# Side-chain edits in an antibody Fv against a DUF177 domain-containing protein

The target was a DUF177 domain-containing protein: MQIEFKKISLNGVHFETSLDEIRFSGEAIKSGHSLVKCTGVMEGTLAHVCDRCGEAFNIAVNERVEVFASEGLYQDQEGEELLNVIEFFDGSIDLTEMLQSEIEAFKSDYHYCGQCEQLKGE

The starting Fv, numbered sequentially along each chain, was: VH: QVQLVESGGGVVRPGRSLRLSCAASGFTSNSPLMNWVRQAPGKGLEWVAYIRVYSGEKYYRDSVKGRFTISRDDSKNTLYLQMNSLRTEDTAVYYCARYISEEDDSGNLVSILVVWGLGTTVTVSS VL: DIVMTQSPLSLSVTPGEPASISCRSSQSVVDSDGINELDWYLQKPGHSPQLLIYLASDRASGVPDRFSGSGSGTEYTLKISRVEAEDVGVYYCMQTLQPSRTFGQGTKLEIK

The predicted pose of the binder on its target:
Amino acid sequence: MQIEFKKISLNGVHFETSLDEIRFSGEAIKSGHSLVKCTGVMEGTLAHVCDRCGEAFNIAVNERVEVFASEGLYQDQEGEELLNVIEFFDGSIDLTEMLQSEIEAFKSDYHYCGQCEQLKGE
Amino acid sequence: QVQLVESGGGVVRPGRSLRLSCAASGFTSNSPLMNWVRQAPGKGLEWVAYIRVYSGEKYYRDSVKGRFTISRDDSKNTLYLQMNSLRTEDTAVYYCARYISEEDDSGNLVSILVVWGLGTTVTVSS
Amino acid sequence: DIVMTQSPLSLSVTPGEPASISCRSSQSVVDSDGINELDWYLQKPGHSPQLLIYLASDRASGVPDRFSGSGSGTEYTLKISRVEAEDVGVYYCMQTLQPSRTFGQGTKLEIK
């Protein structure tokens, strides 16, 4: 799903896209010069390998997400904060690409299967 | 298709309270921006308040700020306007309105639509 | 608040003829990226309002192409290329630049 930056107003635009059994739904609102704030929820299931025992399982995903889309190069204050910004150079936000990035960030944390979660701290 | 139905209007004296409801039916539960707009008899449209679904941010016109509260209940798919300390200048038909994004088969934004309710009448008179 | 001023306030048009409605804002309703935060609505007699144009020039869903919007900065225009009997009603512009939305006074369109 793509939305042109020039079509995103201060009223905002509803979006919904999906990837790998994850649905991402929310609103895109202009948040400053060449900057759009995408606020929403990722919901669904994600196939994963338990980070403790290595068994395959499905993670139940229900995560609030806030991501900024920049039209072109975005410069942050490096070393001071982590701003979740994705740059786009073709005049549109690719919400599926944004969702892919958020899924990869979510996967980078530890996730445990039901049995390993019950044994956590034992 | 989405339908919006307002209720809770009536005739009250100044200083009293009313609560307006706007029930949505149909399939458009994902309206990110929900509004109240009013129209005094024989007058033009006047925006009252809005709420954003995903952020929870609320905004009010100055003349109602502190007296009116916009809220929503997702489990009932209902928007509310609590109106306290009512004044004669609050006399109007009150509409709810929701922005809807329309998408093509590929999920790309094609157009915008705004769905309006039929309105509910509030009369404040001494 | 941004004051929106429409002209004319009343318009009488022969069917098939064009119509033009102006909207002027007390300050620019253009955002920092050049997006015109200006909508047009029609309220037909006895009905709720309906969106015609958003972002100054984009037609809302189901709106005939005889309706067009233009303008920038503080001055905006709604045009109807050929007025039909169903176009009777009151037209409003509304700015969306500020959270506190404001409408114009309305322009009543009637058929001669």

All structures and changes in binding described here were predicted by computation, not measured.

## VH Ser101→Thr

VH Ser101 hydrogen-bonded to the backbone of target His14. Replacing it with threonine was predicted to be neutral, and the starting design remained the parent. Thr101 made the same bond, presumably because it retained a hydroxyl.

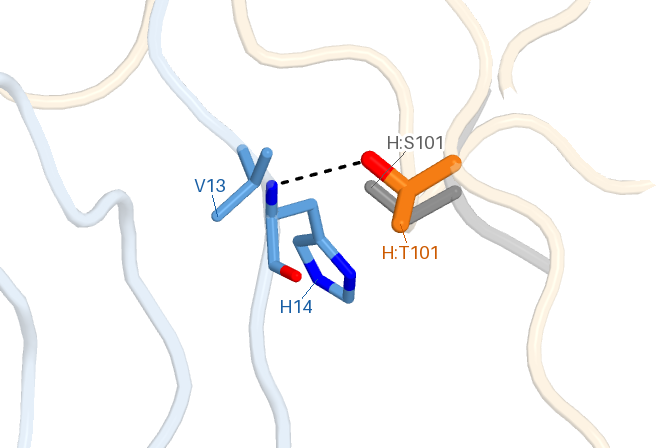
VH Ser101→Thr beside target Val13 and His14, with the old side chain gray, the new one orange and target residues blue. Each close-up shows one of several predicted models, with close polar atoms joined by dashes; the description keeps to bonds found in a majority of the models.

## VH Asn30→Ser + VH Asn108→Gln

The backbone of VH Asn30 hydrogen-bonded to target His14, and VH Asn108 to the backbone of target Gln2. The mutant came out level in the prediction. Ser30 only grazed His14, while Gln108 rested against Gln2, suggesting that neither original bond was essential.

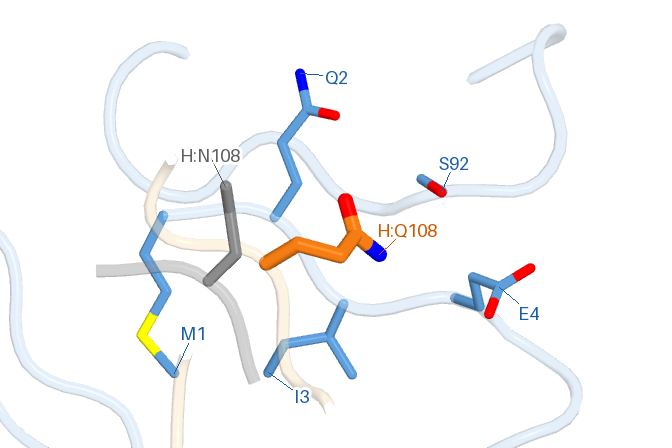
VH Asn108→Gln near target Met1, Gln2 and Ile3.

## VL Ile35→Val

VL Ile35 lay against target Lys6. Shortening it was predicted to be harmless, though no improvement. Valine scarcely reached target Lys6 and Lys30, so close packing here probably contributed little.

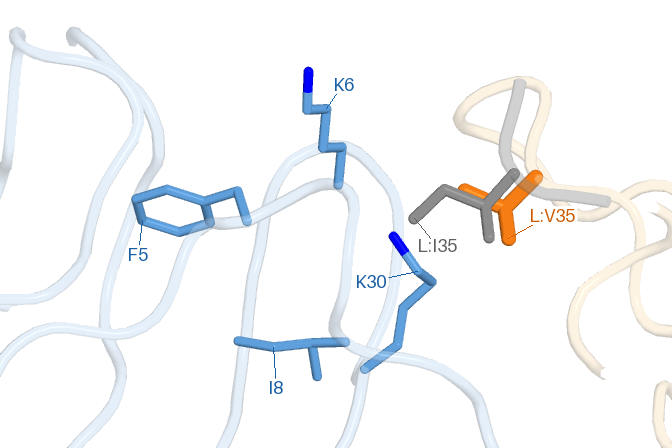
VL Ile35→Val with target Lys6 and Lys30.

## VH Arg52→Asn + VL Ile35→Leu

VH Arg52 formed a salt bridge with target Glu27, hydrogen-bonded to the target backbone at Leu10 and Asn11, and touched target Ile29; VL Ile35 met target Lys6. Predicted affinity fell sharply. Leu35 preserved the Lys6 contact, whereas Asn52 managed only a hydrogen bond to Glu27. Losing arginine's reach and charge was a plausible cause, although the edits were not separated.

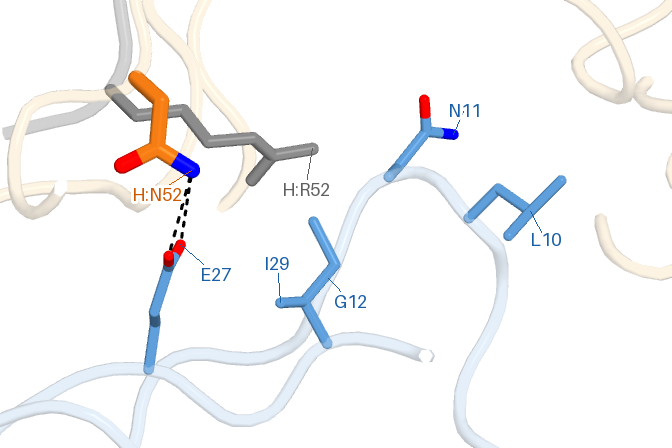
VH Arg52→Asn among target Leu10, Asn11, Glu27 and Ile29.

## VH Glu103→Met + VL Asp58→Tyr

VH Glu103 touched target Met1, and VL Asp58 formed a salt bridge with target Lys7. Together the edits were predicted to be neutral. Met103 still met Met1, and Tyr58 lay along Lys7, where packing may have offset the lost charge pair.

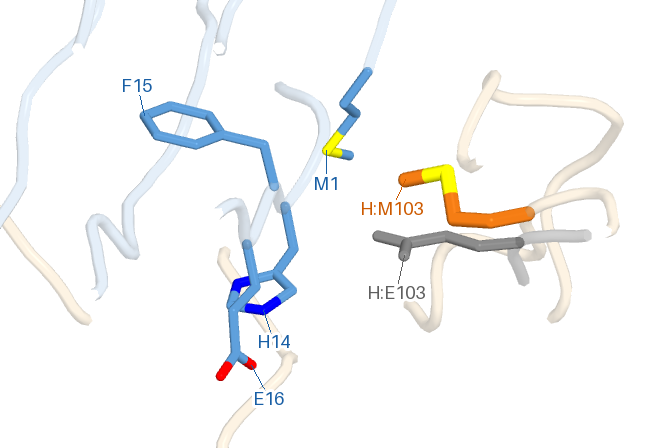
VH Glu103→Met near target Met1, Phe15 and Glu16.

## VH Leu113→Arg + VL Glu37→Tyr

VH Leu113 had no lasting target contact, while VL Glu37 fitted against target Ser9 and Leu10 and hydrogen-bonded to the Leu10 backbone. Predicted affinity was essentially unchanged. Arg113 also stayed out of contact, and Tyr37 kept the packing without the bond. A new hydrogen bond from the VH Val110 backbone to target Lys7 may have compensated.

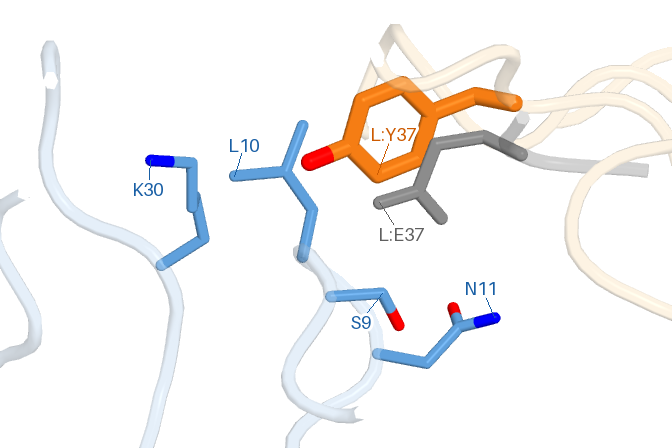
VL Glu37→Tyr beside target Ser9, Leu10 and Asn11.

## VL Glu37→Trp

VL Glu37, the partner of target Ser9 and Leu10, was next replaced alone. Tryptophan was predicted to be strongly deleterious. Like tyrosine, it kept the packing and lost the hydrogen bond, so these contacts did not explain the difference. The larger indole may have been harder to accommodate.

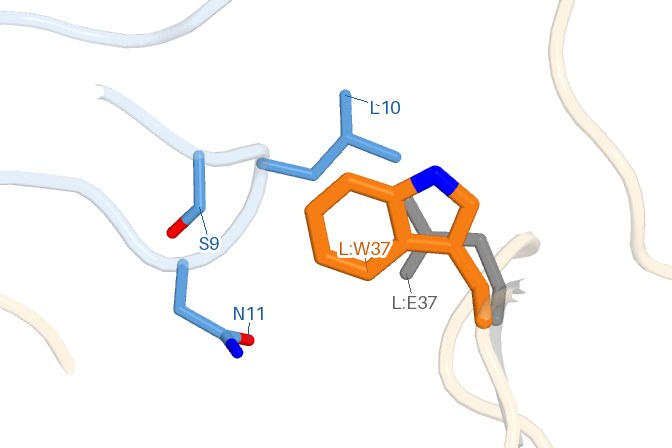
VL Glu37→Trp with target Ser9, Leu10 and Asn11, the old binder superimposed on the new pose.

## VL Ile35→Asp + VL Leu97→Tyr

VL Ile35 contacted target Lys6, and VL Leu97 brushed target Leu10. This mutant came out behind in the prediction. Asp35 gained a salt bridge to target Lys30 and Tyr97 remained peripheral, while VL Ser32 lost hold of target His33. Since VL Asp31 and Asp33 already paired with Lys30, another carboxylate may have crowded the loop with negative charge, though either edit could have been responsible.

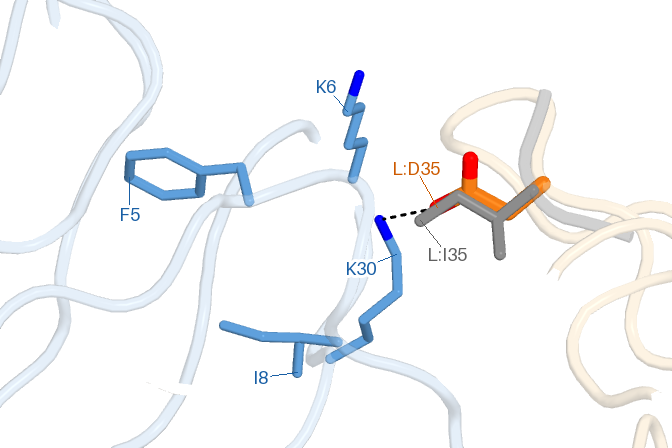
VL Ile35→Asp near target Lys6 and Lys30.

## VH Asn108→Asp + VH Ile112→Phe

VH Asn108 hydrogen-bonded to the backbone of target Gln2, whereas VH Ile112 made no consistent contact. The predicted effect was positive, and this mutant became the parent. Asp108 kept the bond and also packed against Gln2, Phe112 reached target Lys7 and Val13, and VH Leu109 paired backbone to backbone with Gln2. A closer fit of CDR-H3 probably helped, but neither edit could be credited alone.

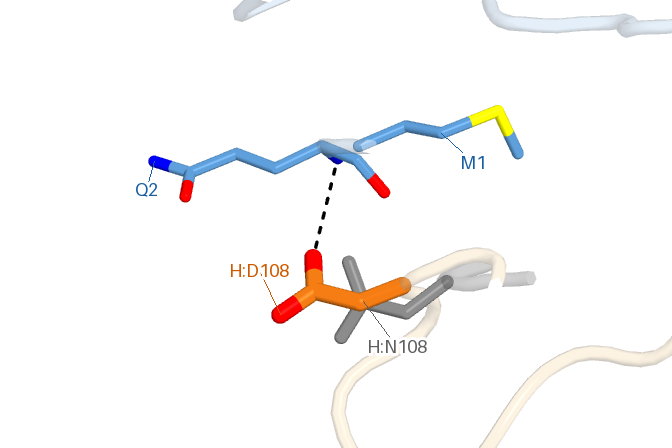
VH Asn108→Asp beside target Met1 and Gln2.

## VH Asp108→Tyr

In the new parent, VH Asp108 touched target Gln2 and bonded to its backbone. Tyrosine was predicted to be neutral and was not adopted. It hydrogen-bonded to Gln2 and extended its packing to target Glu4. The position seemed to accept quite different side chains that stayed against Gln2.

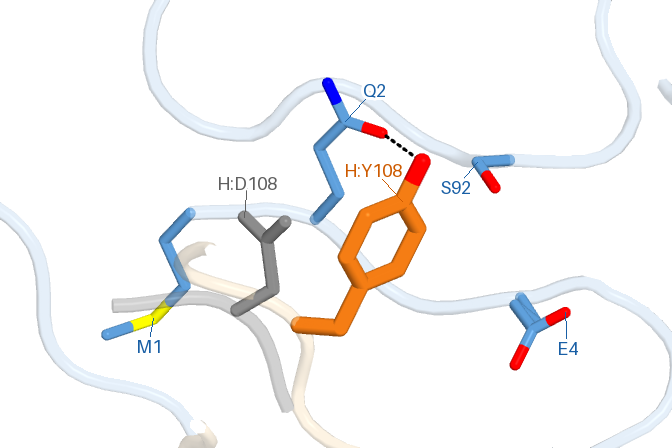
VH Asp108→Tyr with target Met1, Gln2 and Glu4.

## VH Pro32→Lys + VH Leu109→Phe

VH Pro32 sat against target Gly12 and Val13; VH Leu109 touched target Met1, Ile3 and Phe15 and paired with the Gln2 backbone. The mutant came out far behind in the prediction. Lys32 added hydrogen bonds to the target backbone at Asn11 and Gly12. Phe109 kept Ile3 but exchanged its other partners for target Lys7 and Val13. Either larger residue might have disturbed the fit, at a cost the new contacts did not repay.

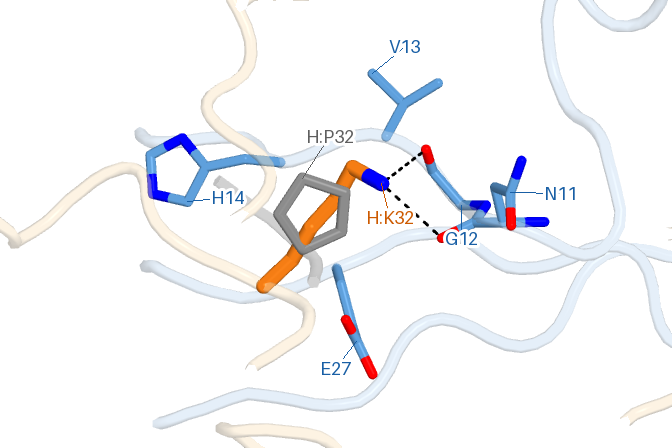
VH Pro32→Lys among target Asn11, Gly12, His14 and Glu27.

## VH Tyr99→Ser + VL Leu55→Trp

VH Tyr99 lay against target Asn11, and VL Leu55 against target Lys7 and Ser9. The pair of edits was predicted to be very harmful. Trp55 retained leucine's partners, but Ser99 fell short of the target, and VH Ser101 lost its bond to target His14. A gap beside Asn11, excess bulk at VL position 55, or both could have accounted for this.

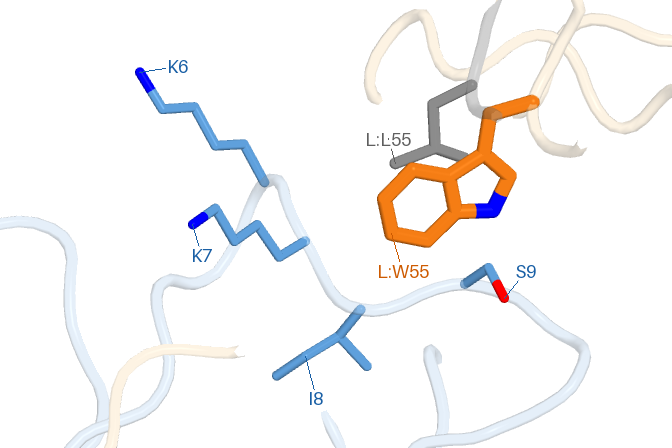
VL Leu55→Trp alongside target Lys7 and Ser9.

## VL Ser32→Asp + VL Arg101→Pro

The VL Ser32 backbone hydrogen-bonded to target His33, and VL Arg101 to target Asn11. Predicted affinity fell. Asp32 preserved its backbone bond, while Pro101 lost contact with the target. Proline cannot donate a hydrogen bond and restricts the backbone, which offered a possible explanation, although it was not tested alone.

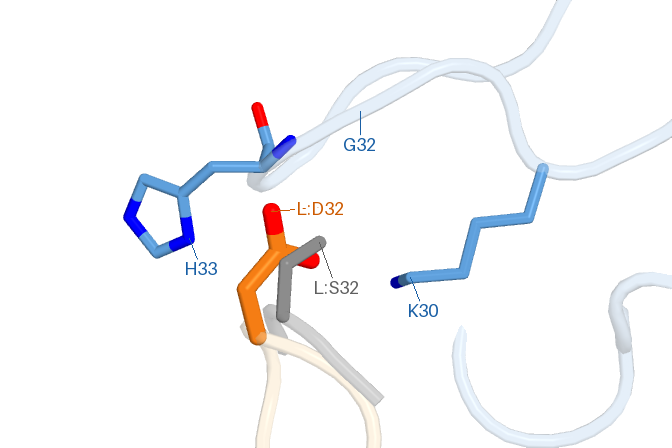
VL Ser32→Asp near target Lys30, Gly32 and His33.

## VH Leu33→Lys + VL Glu37→Thr

VH Leu33 touched target Asn11, and VL Glu37 engaged target Ser9 and Leu10. The predicted effect was strongly negative. Lys33 hydrogen-bonded to Asn11, but VH Tyr99 lost its packing there, and Thr37 made no stable contact. Partly burying a lysine, shortening the residue that covered Ser9 and Leu10, or both may have been costly.

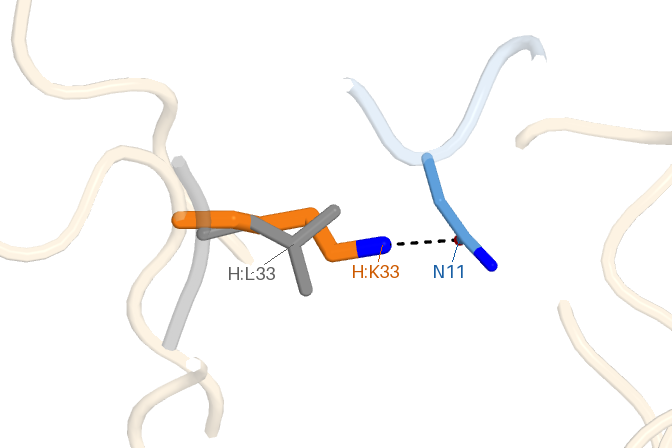
VH Leu33→Lys beside target Asn11.

## VH Pro32→Ala

VH Pro32 still rested on target Gly12 and Val13. Alanine was predicted to be beneficial and was carried into the parent. It settled against target His14 and Glu27, while VH Tyr54 regained target Ser25 and VL Arg101 bonded to the backbone of target Leu10. A small residue free of proline's ring may have let the loops seat more comfortably.

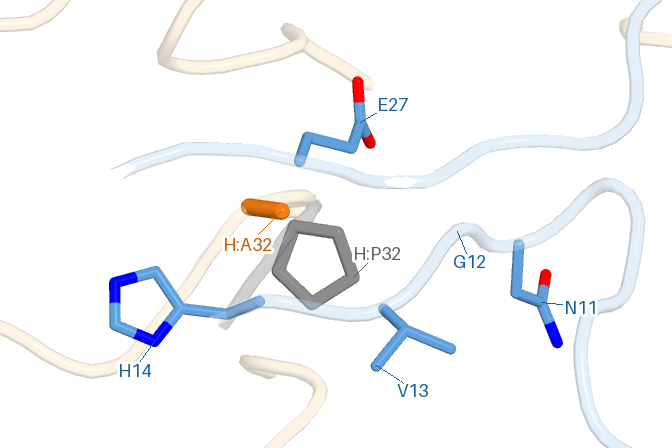
VH Pro32→Ala with target Gly12, Val13, His14 and Glu27.

## VH Glu103→Phe + VH Asp108→Tyr

VH Glu103 touched only target Met1, and VH Asp108 packed and hydrogen-bonded at target Gln2. Predicted affinity rose, and both edits were kept. Phe103 joined target Met1, Ile3 and Phe15; Tyr108 lay against Gln2, whose backbone now also paired with VH Gly107. Tyr108 alone had been neutral in an earlier parent, which pointed tentatively to Phe103. Its ring apparently covered a hydrophobic patch that glutamate and methionine had met only at the edge.

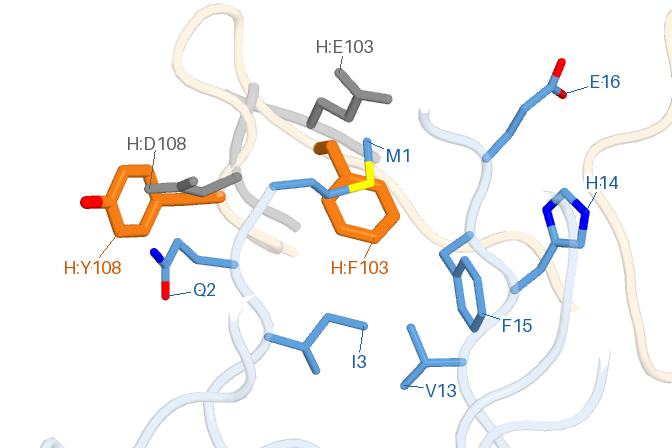
VH Glu103→Phe + VH Asp108→Tyr near target Met1, Gln2, Ile3 and Phe15.

## What the predictions favored

The best design carried VH Pro32→Ala + VH Glu103→Phe + VH Asn108→Tyr + VH Ile112→Phe, with VL unchanged. It came out far ahead of the start in the prediction, and its interface was modelled with confidence.

Its sequence was: VH: QVQLVESGGGVVRPGRSLRLSCAASGFTSNSALMNWVRQAPGKGLEWVAYIRVYSGEKYYRDSVKGRFTISRDDSKNTLYLQMNSLRTEDTAVYYCARYISEFDDSGYLVSFLVVWGLGTTVTVSS VL: DIVMTQSPLSLSVTPGEPASISCRSSQSVVDSDGINELDWYLQKPGHSPQLLIYLASDRASGVPDRFSGSGSGTEYTLKISRVEAEDVGVYYCMQTLQPSRTFGQGTKLEIK

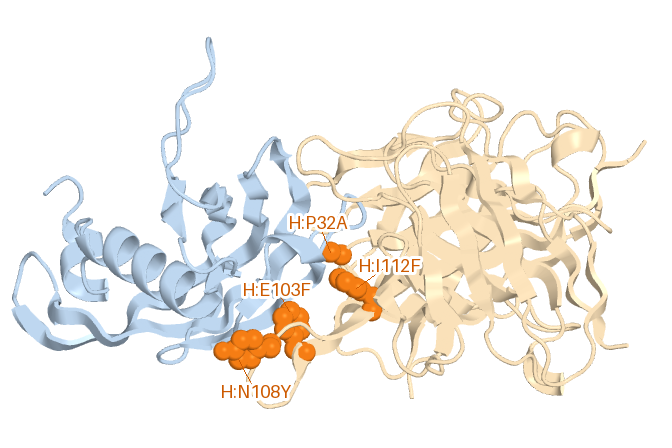
The final complex, with the target pale blue, the binder pale orange and side chains that differ from the start as orange spheres.

The predictions favored hydrophobic coverage of target Met1, Ile3, Val13 and Phe15, supplied by VH Phe103, Leu109 and Phe112, together with backbone pairing at target Gln2. They also preferred a small alanine at VH position 32, facing target His14 and Glu27. VH position 108 tolerated varied chemistry.

The contacts around target Leu10 and Asn11 appeared best preserved: long, cationic hydrogen-bond donors at VH Arg52 and VL Arg101, with Arg52 also pairing with target Glu27, and packing from VH Leu33 and Tyr99. Every mutant that replaced one of these lost predicted affinity, though each carried a second edit. VL position 37 seemed to need enough reach to meet target Ser9 and Leu10, as glutamate and tyrosine had, without the bulk of tryptophan.

On the weaker evidence of paired edits, the predictions also discouraged lysine at VH position 32 or 33, larger aromatics in place of VH Leu109 or VL Leu55, and further negative charge near target Lys30. An added hydrogen bond or salt bridge was no guarantee of better predicted binding when established contacts were lost with it.